Engineer: The target is bacterial holo-[acyl-carrier-protein] synthase: MIIAIGIDLIEISRIEEVFSRQGERFARRVFTDAEVEYCEARASRFASYAARFAAKEAAMKALGTGWADGIAWRDIEVVRDERGTPSLELRGRALARLAEVGASKAHLSLTHSNDLAMAQVILEA

The starting nanobody, numbered sequentially, is: DVQLVESGGGSVQAGGSLRLSCAASGKTSSLYLMGWFRQAPGKEREGVAAGERFSGRTYYADSVKGRFTVSLDNAENTVYLQMNSLKPEDTALYYCAASTYYYTRPHDDFLYKYWGQGTQVTVSS

Computed backbone of the complex, before any changes:
């Protein structure tokens, strides 16, 4: 049973601009160490960062969270399975919120083309 | 391009009120979110309040809820911050910011594209 859907679209160049201005501060606030390690190893590192940022935004939209609900960016992590398929791992307040909305699974799809990165999140009971 | 100009800052005794204004000019039709940030000496810049231009939704930091009100005049491309019951800890340089992108976390400053020069608010005890 589908509980909620979230989608996000962001310019890769926008993420690159934020990195040029804020660097480590932005990275440490938004991405886990594992996400940074993965993205920095990619030839298209800013596309990888932008996709992960979009995934976190899409997840927050699906969870129906407001700005003061205690969910940290790093509570929502894009991970990869043994085949390299991206998926979400929710922790802390994000995981608690998933249960509060009556969902047990969060599904993720990512894509990018040209200067755009997009993510879709579906919450399932 | 978008330019943001703040006004209305000044000095006031604790318990007093001030109203800040921020007028947007240029390519304003693409602006989606407008907000207020502040930075006190020796502190990081923090989100104060934000408003979505077309939905009318508003957001507030816990430290200002009930005392500050953000409002938008879309016809004049202007966002206001009514600050009541001012405290010495509200002393800061106040910045207007605007984004062409809706963030689920409007208090995070790193994704706002356009920034004003800032207006000083000083609250004496």
């Amino acid at each position: 049973m589908i509980i909620a859907i979230g989608i996000d679209l962001i310019e890769i160049s926008r993420i690159e601009e934020v990195f040029s201005r804020q660097g480590e501060r932005f990275a440490r606030r938004v991405f886990t160490d594992a996400e940074v390690e993965y993205c920095e190893a990619r030839a298209s590192r800013f596309a990888s960062y932008a996709a992960r940022f979009a995934a976190k935004e899409a997840a927050m939209k699906a969870l129906g969270t407001g700005w003061a609900d205690g969910i940290a960016w790093r509570d929502i992590e894009v991970v990869r399975d043994e085949r390299g398929t991206p998926s979400l791992e929710l922790r802390g307040r994000a995981l608690a919120r998933l249960a509060e909305v009556g969902a047990s699974k969060a599904h993720l799809s990512l894509t990018h083309s040209n200067d755009l990165a997009m993510a879709q999140v579906i919450l399932e009971a | 391009d978008v330019q943001l100009v703040e006004s209305g800052g000044g000095s006031v005794q604790a318990g007093g009120s001030l109203r800040l204004s921020c007028a947007a000019s240029g390519k304003t039709s693409s602006l989606y979110l407008m907000g207020w940030f502040r930075q006190a000496p020796g502190k990081e810049r923090e989100g104060v309040a934000a408003g979505e231009r077309f939905s009318g939704r508003t957001y507030y930091a816990d430290s200002v809820k009930g005392r500050f009100t953000v409002s938008l005049d879309n016809a004049e491309n202007t966002v206001y911050l009514q600050m009541n019951s001012l405290k010495p800890e509200d002393t800061a340089l106040y910045y207007c910011a605007a984004s062409t992108y809706y963030y689920t976390r409007p208090h995070d400053d790193f994704l706002y594209k356009y920034w004003g020069q800032g207006t000083q608010v000083t609250v004496s005890s």

Analyst: All structures and outcomes here come from comparing computer predictions of the interface, not from measurement.

Engineer: What does the first step, Tyr103→Phe in the binder's CDR3, do?

Analyst: It is predicted to strengthen binding and becomes the reference, the design we build on. Tyrosine only grazes target Arg14 and Glu57, and phenylalanine just Glu57. Binder Leu111 gains contact with target Trp73, so the benefit may be indirect.

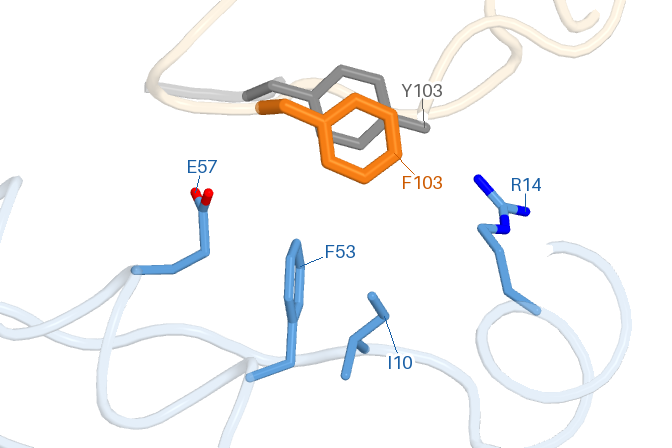
Tyr103→Phe, with the old side chain gray, the new one orange, and target Ile10, Arg14, Phe53 and Glu57 blue. These views use one predicted model apiece and draw its polar contacts as dashes; the text counts only contacts that most of the models share.

Engineer: And Tyr59→Asp in CDR2?

Analyst: Predicted binding is about the same, so tyrosine stays. Both residues rest against target Trp67. Binder His107 gains a hydrogen bond to that tryptophan while Leu111 loses target Trp73, changes that may cancel.

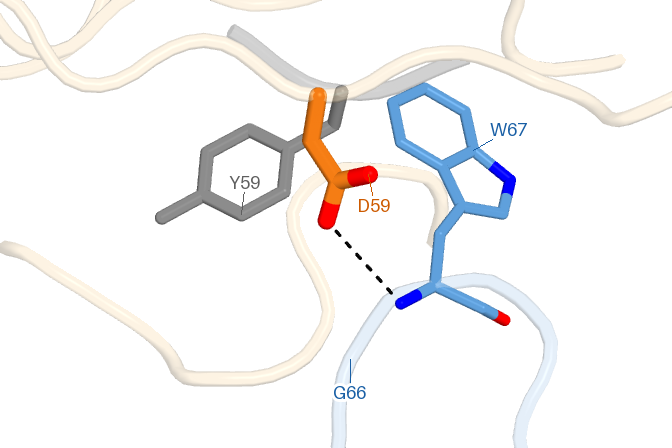
Tyr59→Asp beside target Gly66 and Trp67.

Engineer: Back in CDR3, what about Thr100→Leu?

Analyst: The replacement is computed to be neutral and is dropped. Neither residue holds a steady contact with the target here.

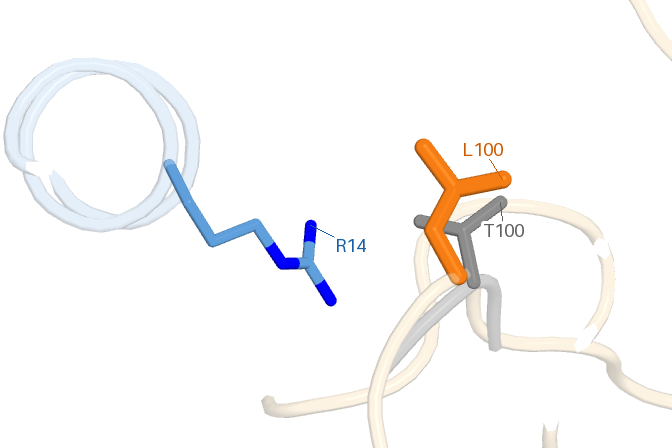
Thr100→Leu with target Arg14.

Engineer: How does Arg105→Leu fare?

Analyst: The modelled interaction hardly changes, and arginine stays. Both touch target Met60 and Trp73. Leucine gives up a hydrogen bond to the target's Ile71 backbone but reaches Gly66, which perhaps compensates.

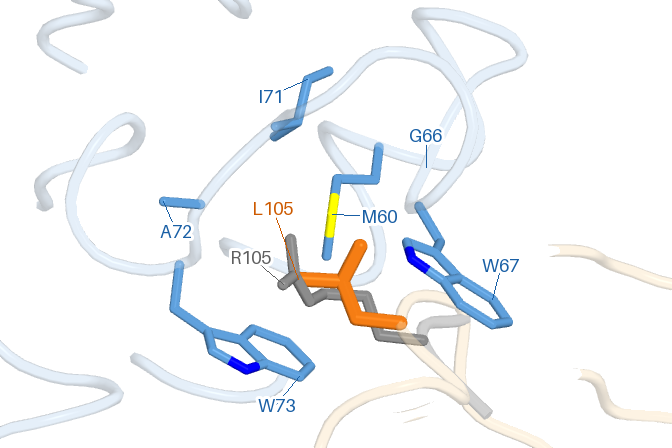
Arg105→Leu among target Met60, Gly66, Ile71 and Trp73.

Engineer: And reversing the charge, Arg105→Glu?

Analyst: That is predicted to bind worse. Contact with target Met60 and Trp73 survives, but the Ile71 bond goes with nothing in exchange. Glutamate cannot donate a hydrogen bond to a backbone carbonyl, and its charge probably suits these nonpolar neighbors poorly.

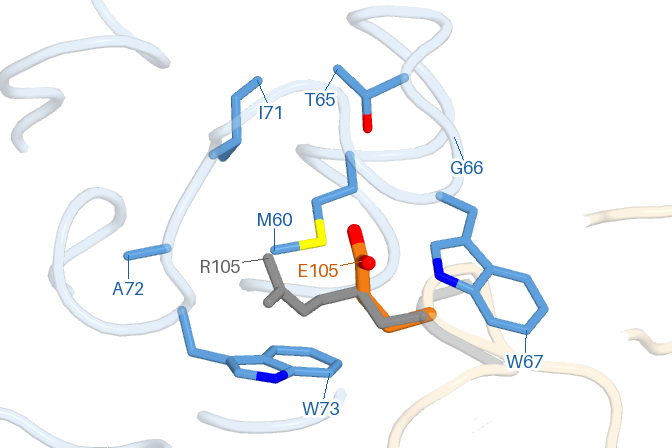
Arg105→Glu among target Met60, Ile71 and Trp73.

Engineer: What happens with Tyr101→Phe?

Analyst: The modelled interaction gets much stronger, making this the reference. Tyrosine hydrogen-bonds to target Asp8 and the Leu9 backbone. Phenylalanine forfeits those bonds, keeps touching Ile10 and Arg14, and adds Val18 and Phe53. Without the hydroxyl, the ring seems free to settle into a hydrophobic patch. Elsewhere, binder Leu111 and Lys113 gain target Phe26 and Arg21 respectively, while binder Phe110 loses target Trp73.

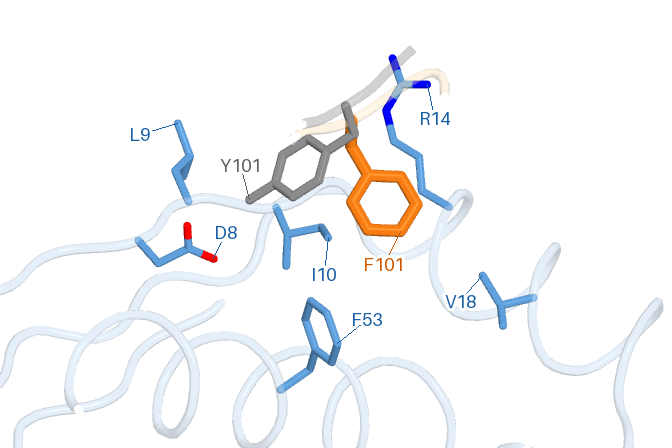
Tyr101→Phe with target Asp8, Leu9, Ile10, Arg14, Val18 and Phe53.

Engineer: What does Arg105→Leu do on this reference?

Analyst: This time it is computed to be unfavorable. Leucine again trades the bond to target Ile71 for contact with Gly66, but now binder Thr104 also loses its packing against target Glu57 and Lys61. That knock-on loss may explain why the same replacement fares differently.

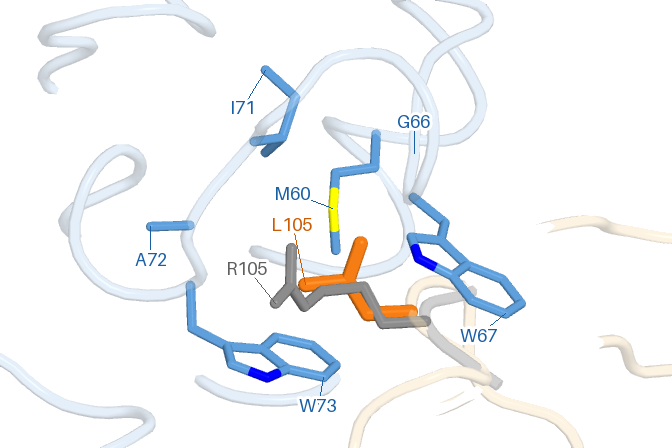
Arg105→Leu near target Met60, Gly66, Ile71 and Trp73.

Engineer: And the smaller Arg105→Ala?

Analyst: It is a poorer predicted binder, so arginine remains. Alanine retains only target Trp73, apparently being too short for Met60, and its methyl group cannot hydrogen-bond to Ile71.

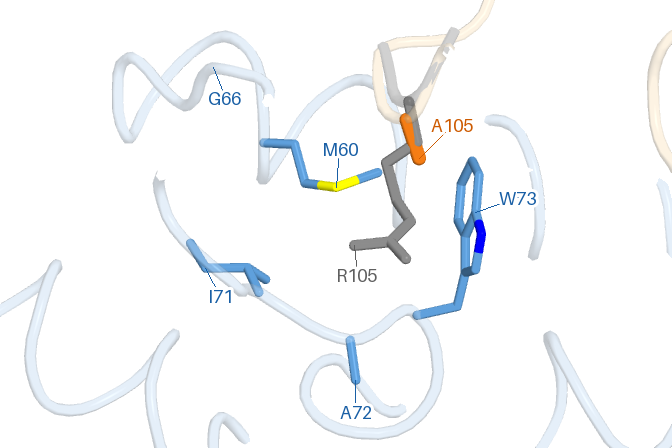
Arg105→Ala with target Met60, Ile71 and Trp73.

Engineer: What about Phe103→Lys?

Analyst: It is predicted to weaken binding greatly. Phenylalanine brushes target Phe53 and Glu57, while lysine merely skims Glu57 and forms no salt bridge. Binder Phe110 even regains target Trp73, so the contacts don't explain so large a loss.

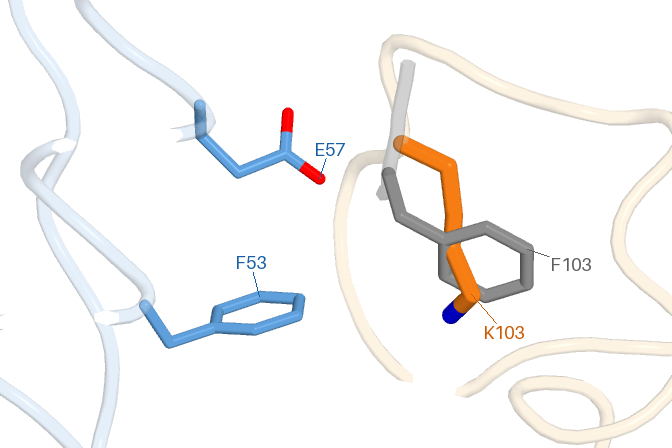
Phe103→Lys near target Phe53 and Glu57.

Engineer: Further along CDR3, how does Phe110→Gln do?

Analyst: The modelled interaction gets far weaker. Phenylalanine lies against target Gln22, Phe26, Arg29 and Val30, with its backbone hydrogen-bonded to Arg21. Glutamine gains a hydrogen bond to Arg29 but loses Phe26, Val30 and the Arg21 bond. A polar contact seems a poor substitute for covering this hydrophobic surface.

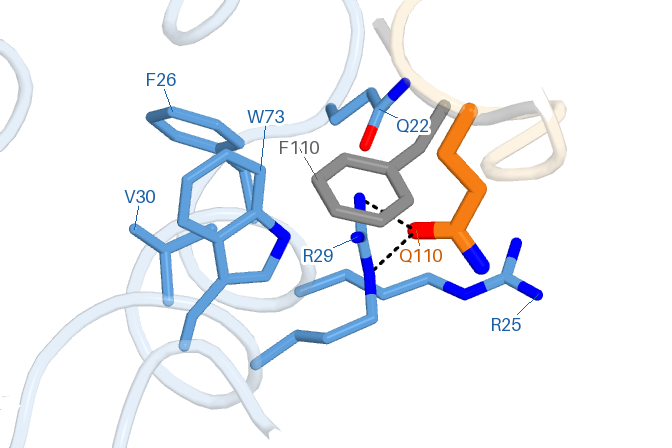
Phe110→Gln with target Gln22, Phe26, Arg29 and Val30.

Engineer: And Pro106→Gln?

Analyst: Predicted binding holds level, and proline stays. Either residue leans on target Trp67, suggesting that proline's rigid ring is not essential.

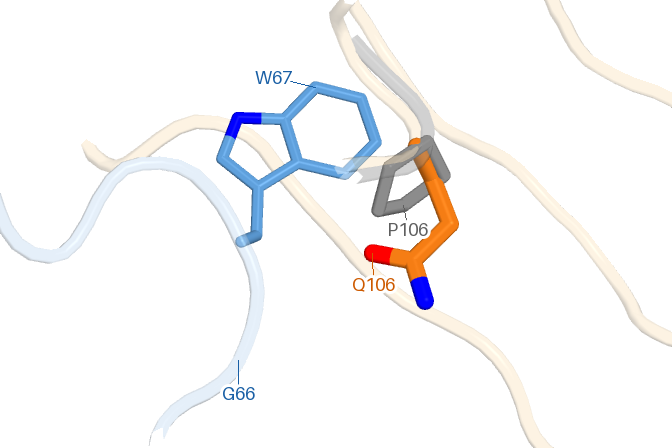
Pro106→Gln beside target Gly66 and Trp67.

Engineer: What does Tyr59→Phe do?

Analyst: It makes no appreciable computed difference, so the reference stands. The ring meets target Trp67 with or without its hydroxyl.

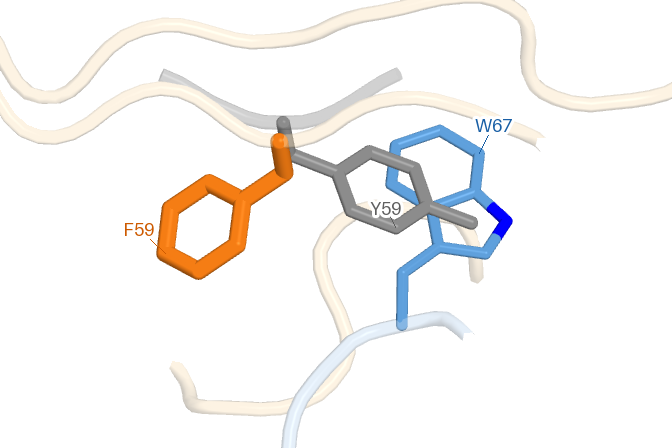
Tyr59→Phe beside target Trp67.

Engineer: How about Phe110→Ile?

Analyst: This step is predicted to bind better and becomes the reference. Isoleucine keeps target Gln22, Phe26 and Arg29, exchanges Val30 for Arg25 and Trp73, and moves its backbone hydrogen bond from Arg21 to Gln22. The branched hydrophobic side chain may fit this helical surface more closely.

Its neighbors adjust too. Binder Phe103 reaches target Trp73, and binder Asp108 nestles against target Arg29 but loses its hydrogen bond to Trp73. The gain comes despite framework Arg45 approaching the like-charged target Arg25.

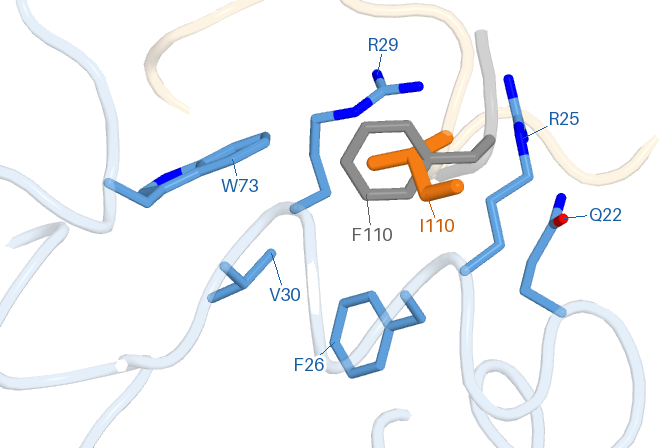
Phe110→Ile among target Gln22, Arg25, Phe26, Arg29, Val30 and Trp73.

Engineer: And His107→Leu?

Analyst: The modelled interaction is essentially unchanged, so histidine stays. Both contact target Trp67, which seems undemanding about its partners.

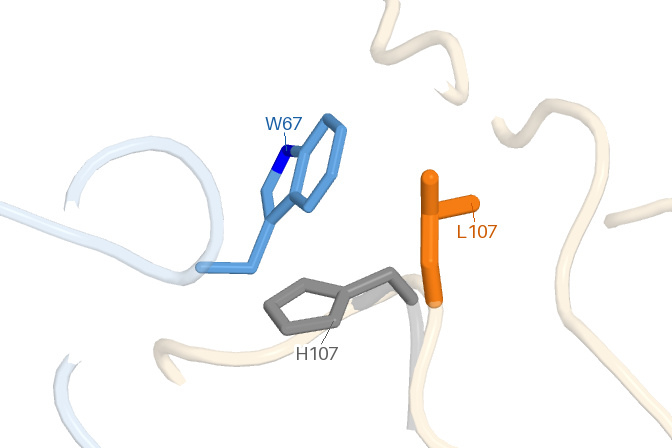
His107→Leu beside target Trp67.

Engineer: What comes of Thr100→Asp?

Analyst: It is predicted to bind about equally well and is not kept. In this reference, threonine hydrogen-bonds to target Arg14 through both backbone and side chain. Aspartate substitutes a salt bridge, apparently an even trade.

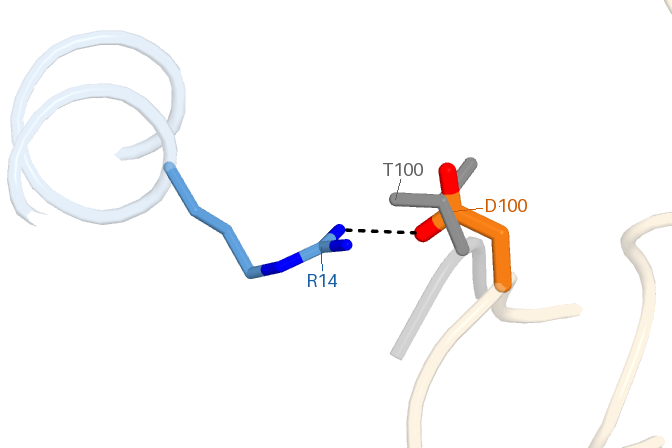
Thr100→Asp with target Arg14.

Engineer: How does Thr104→Pro turn out?

Analyst: It is computed to be strongly unfavorable. Threonine hydrogen-bonds to target Glu57 through backbone and side chain, and touches Met60 and Lys61. Proline has neither an amide hydrogen nor a hydroxyl, so it still touches Glu57 and Met60 but loses the bonds, probably the main cost, along with Lys61. Binder Phe103 and Asp108 also lose packing around target Trp73, although Asp108 recovers its hydrogen bond there.

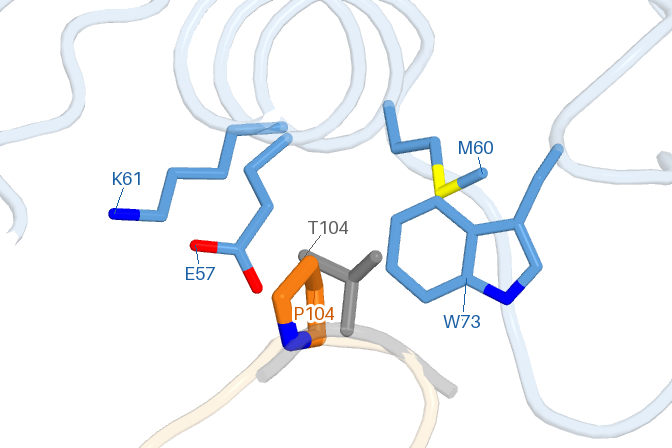
Thr104→Pro with target Glu57, Met60, Lys61 and Trp73.

Engineer: And Ile110→Leu?

Analyst: Leucine makes a poorer predicted binder. It preserves isoleucine's contacts except target Trp73. Binder Phe103 also loses that tryptophan, and Asp108 its packing against target Arg29, although binder Arg45 no longer crowds target Arg25. Since the side chains are isomers, the position of the branch likely matters.

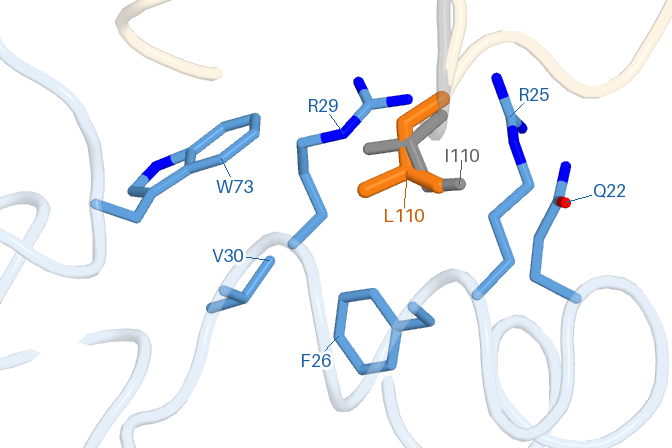
Ile110→Leu among target Gln22, Arg25, Phe26, Arg29 and Trp73.

Engineer: Which design is best overall?

Analyst: The one carrying Tyr103→Phe, Tyr101→Phe and Phe110→Ile, which is predicted to bind far better than the start: DVQLVESGGGSVQAGGSLRLSCAASGKTSSLYLMGWFRQAPGKEREGVAAGERFSGRTYYADSVKGRFTVSLDNAENTVYLQMNSLKPEDTALYYCAASTFYFTRPHDDILYKYWGQGTQVTVSS

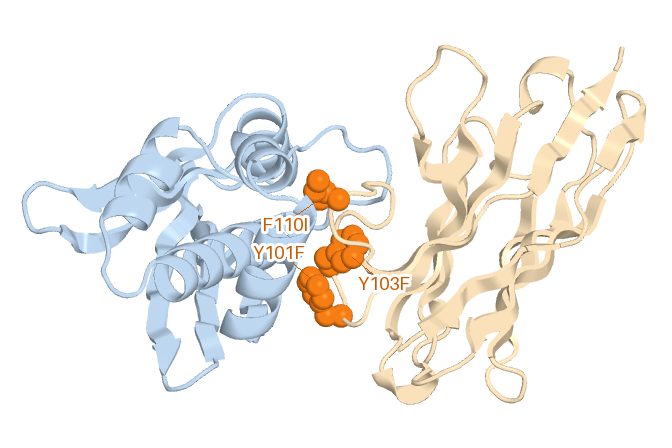
The final complex, with the target pale blue, the binder pale orange, and the changed side chains Phe101, Phe103 and Ile110 as orange spheres.

Engineer: So what does this target want from a binder?

Analyst: The predictions favor a CDR3 that combines well-fitted hydrophobic side chains with polar anchors. They prefer phenylalanine to tyrosine at 101, against target Ile10 and Phe53, and also at 103. At 110, facing target Phe26 and Trp73, isoleucine does better than phenylalanine or leucine.

For anchors, they favor Thr104 bonded to target Glu57, and Arg105 reaching across target Met60 to the Ile71 backbone. In the final model, binder Leu111 adds hydrophobic contact, while Asp108 and Asp109 form salt bridges with target Arg29, though no step tests those positions.

The replacements to avoid, by these predictions, are above all lysine at 103, proline at 104 and glutamine at 110, followed by glutamate, alanine or, once Phe101 is present, leucine at 105. Position 100 tolerates the replacements tried, as do 59, 106 and 107 around target Trp67, but none of those improves predicted binding.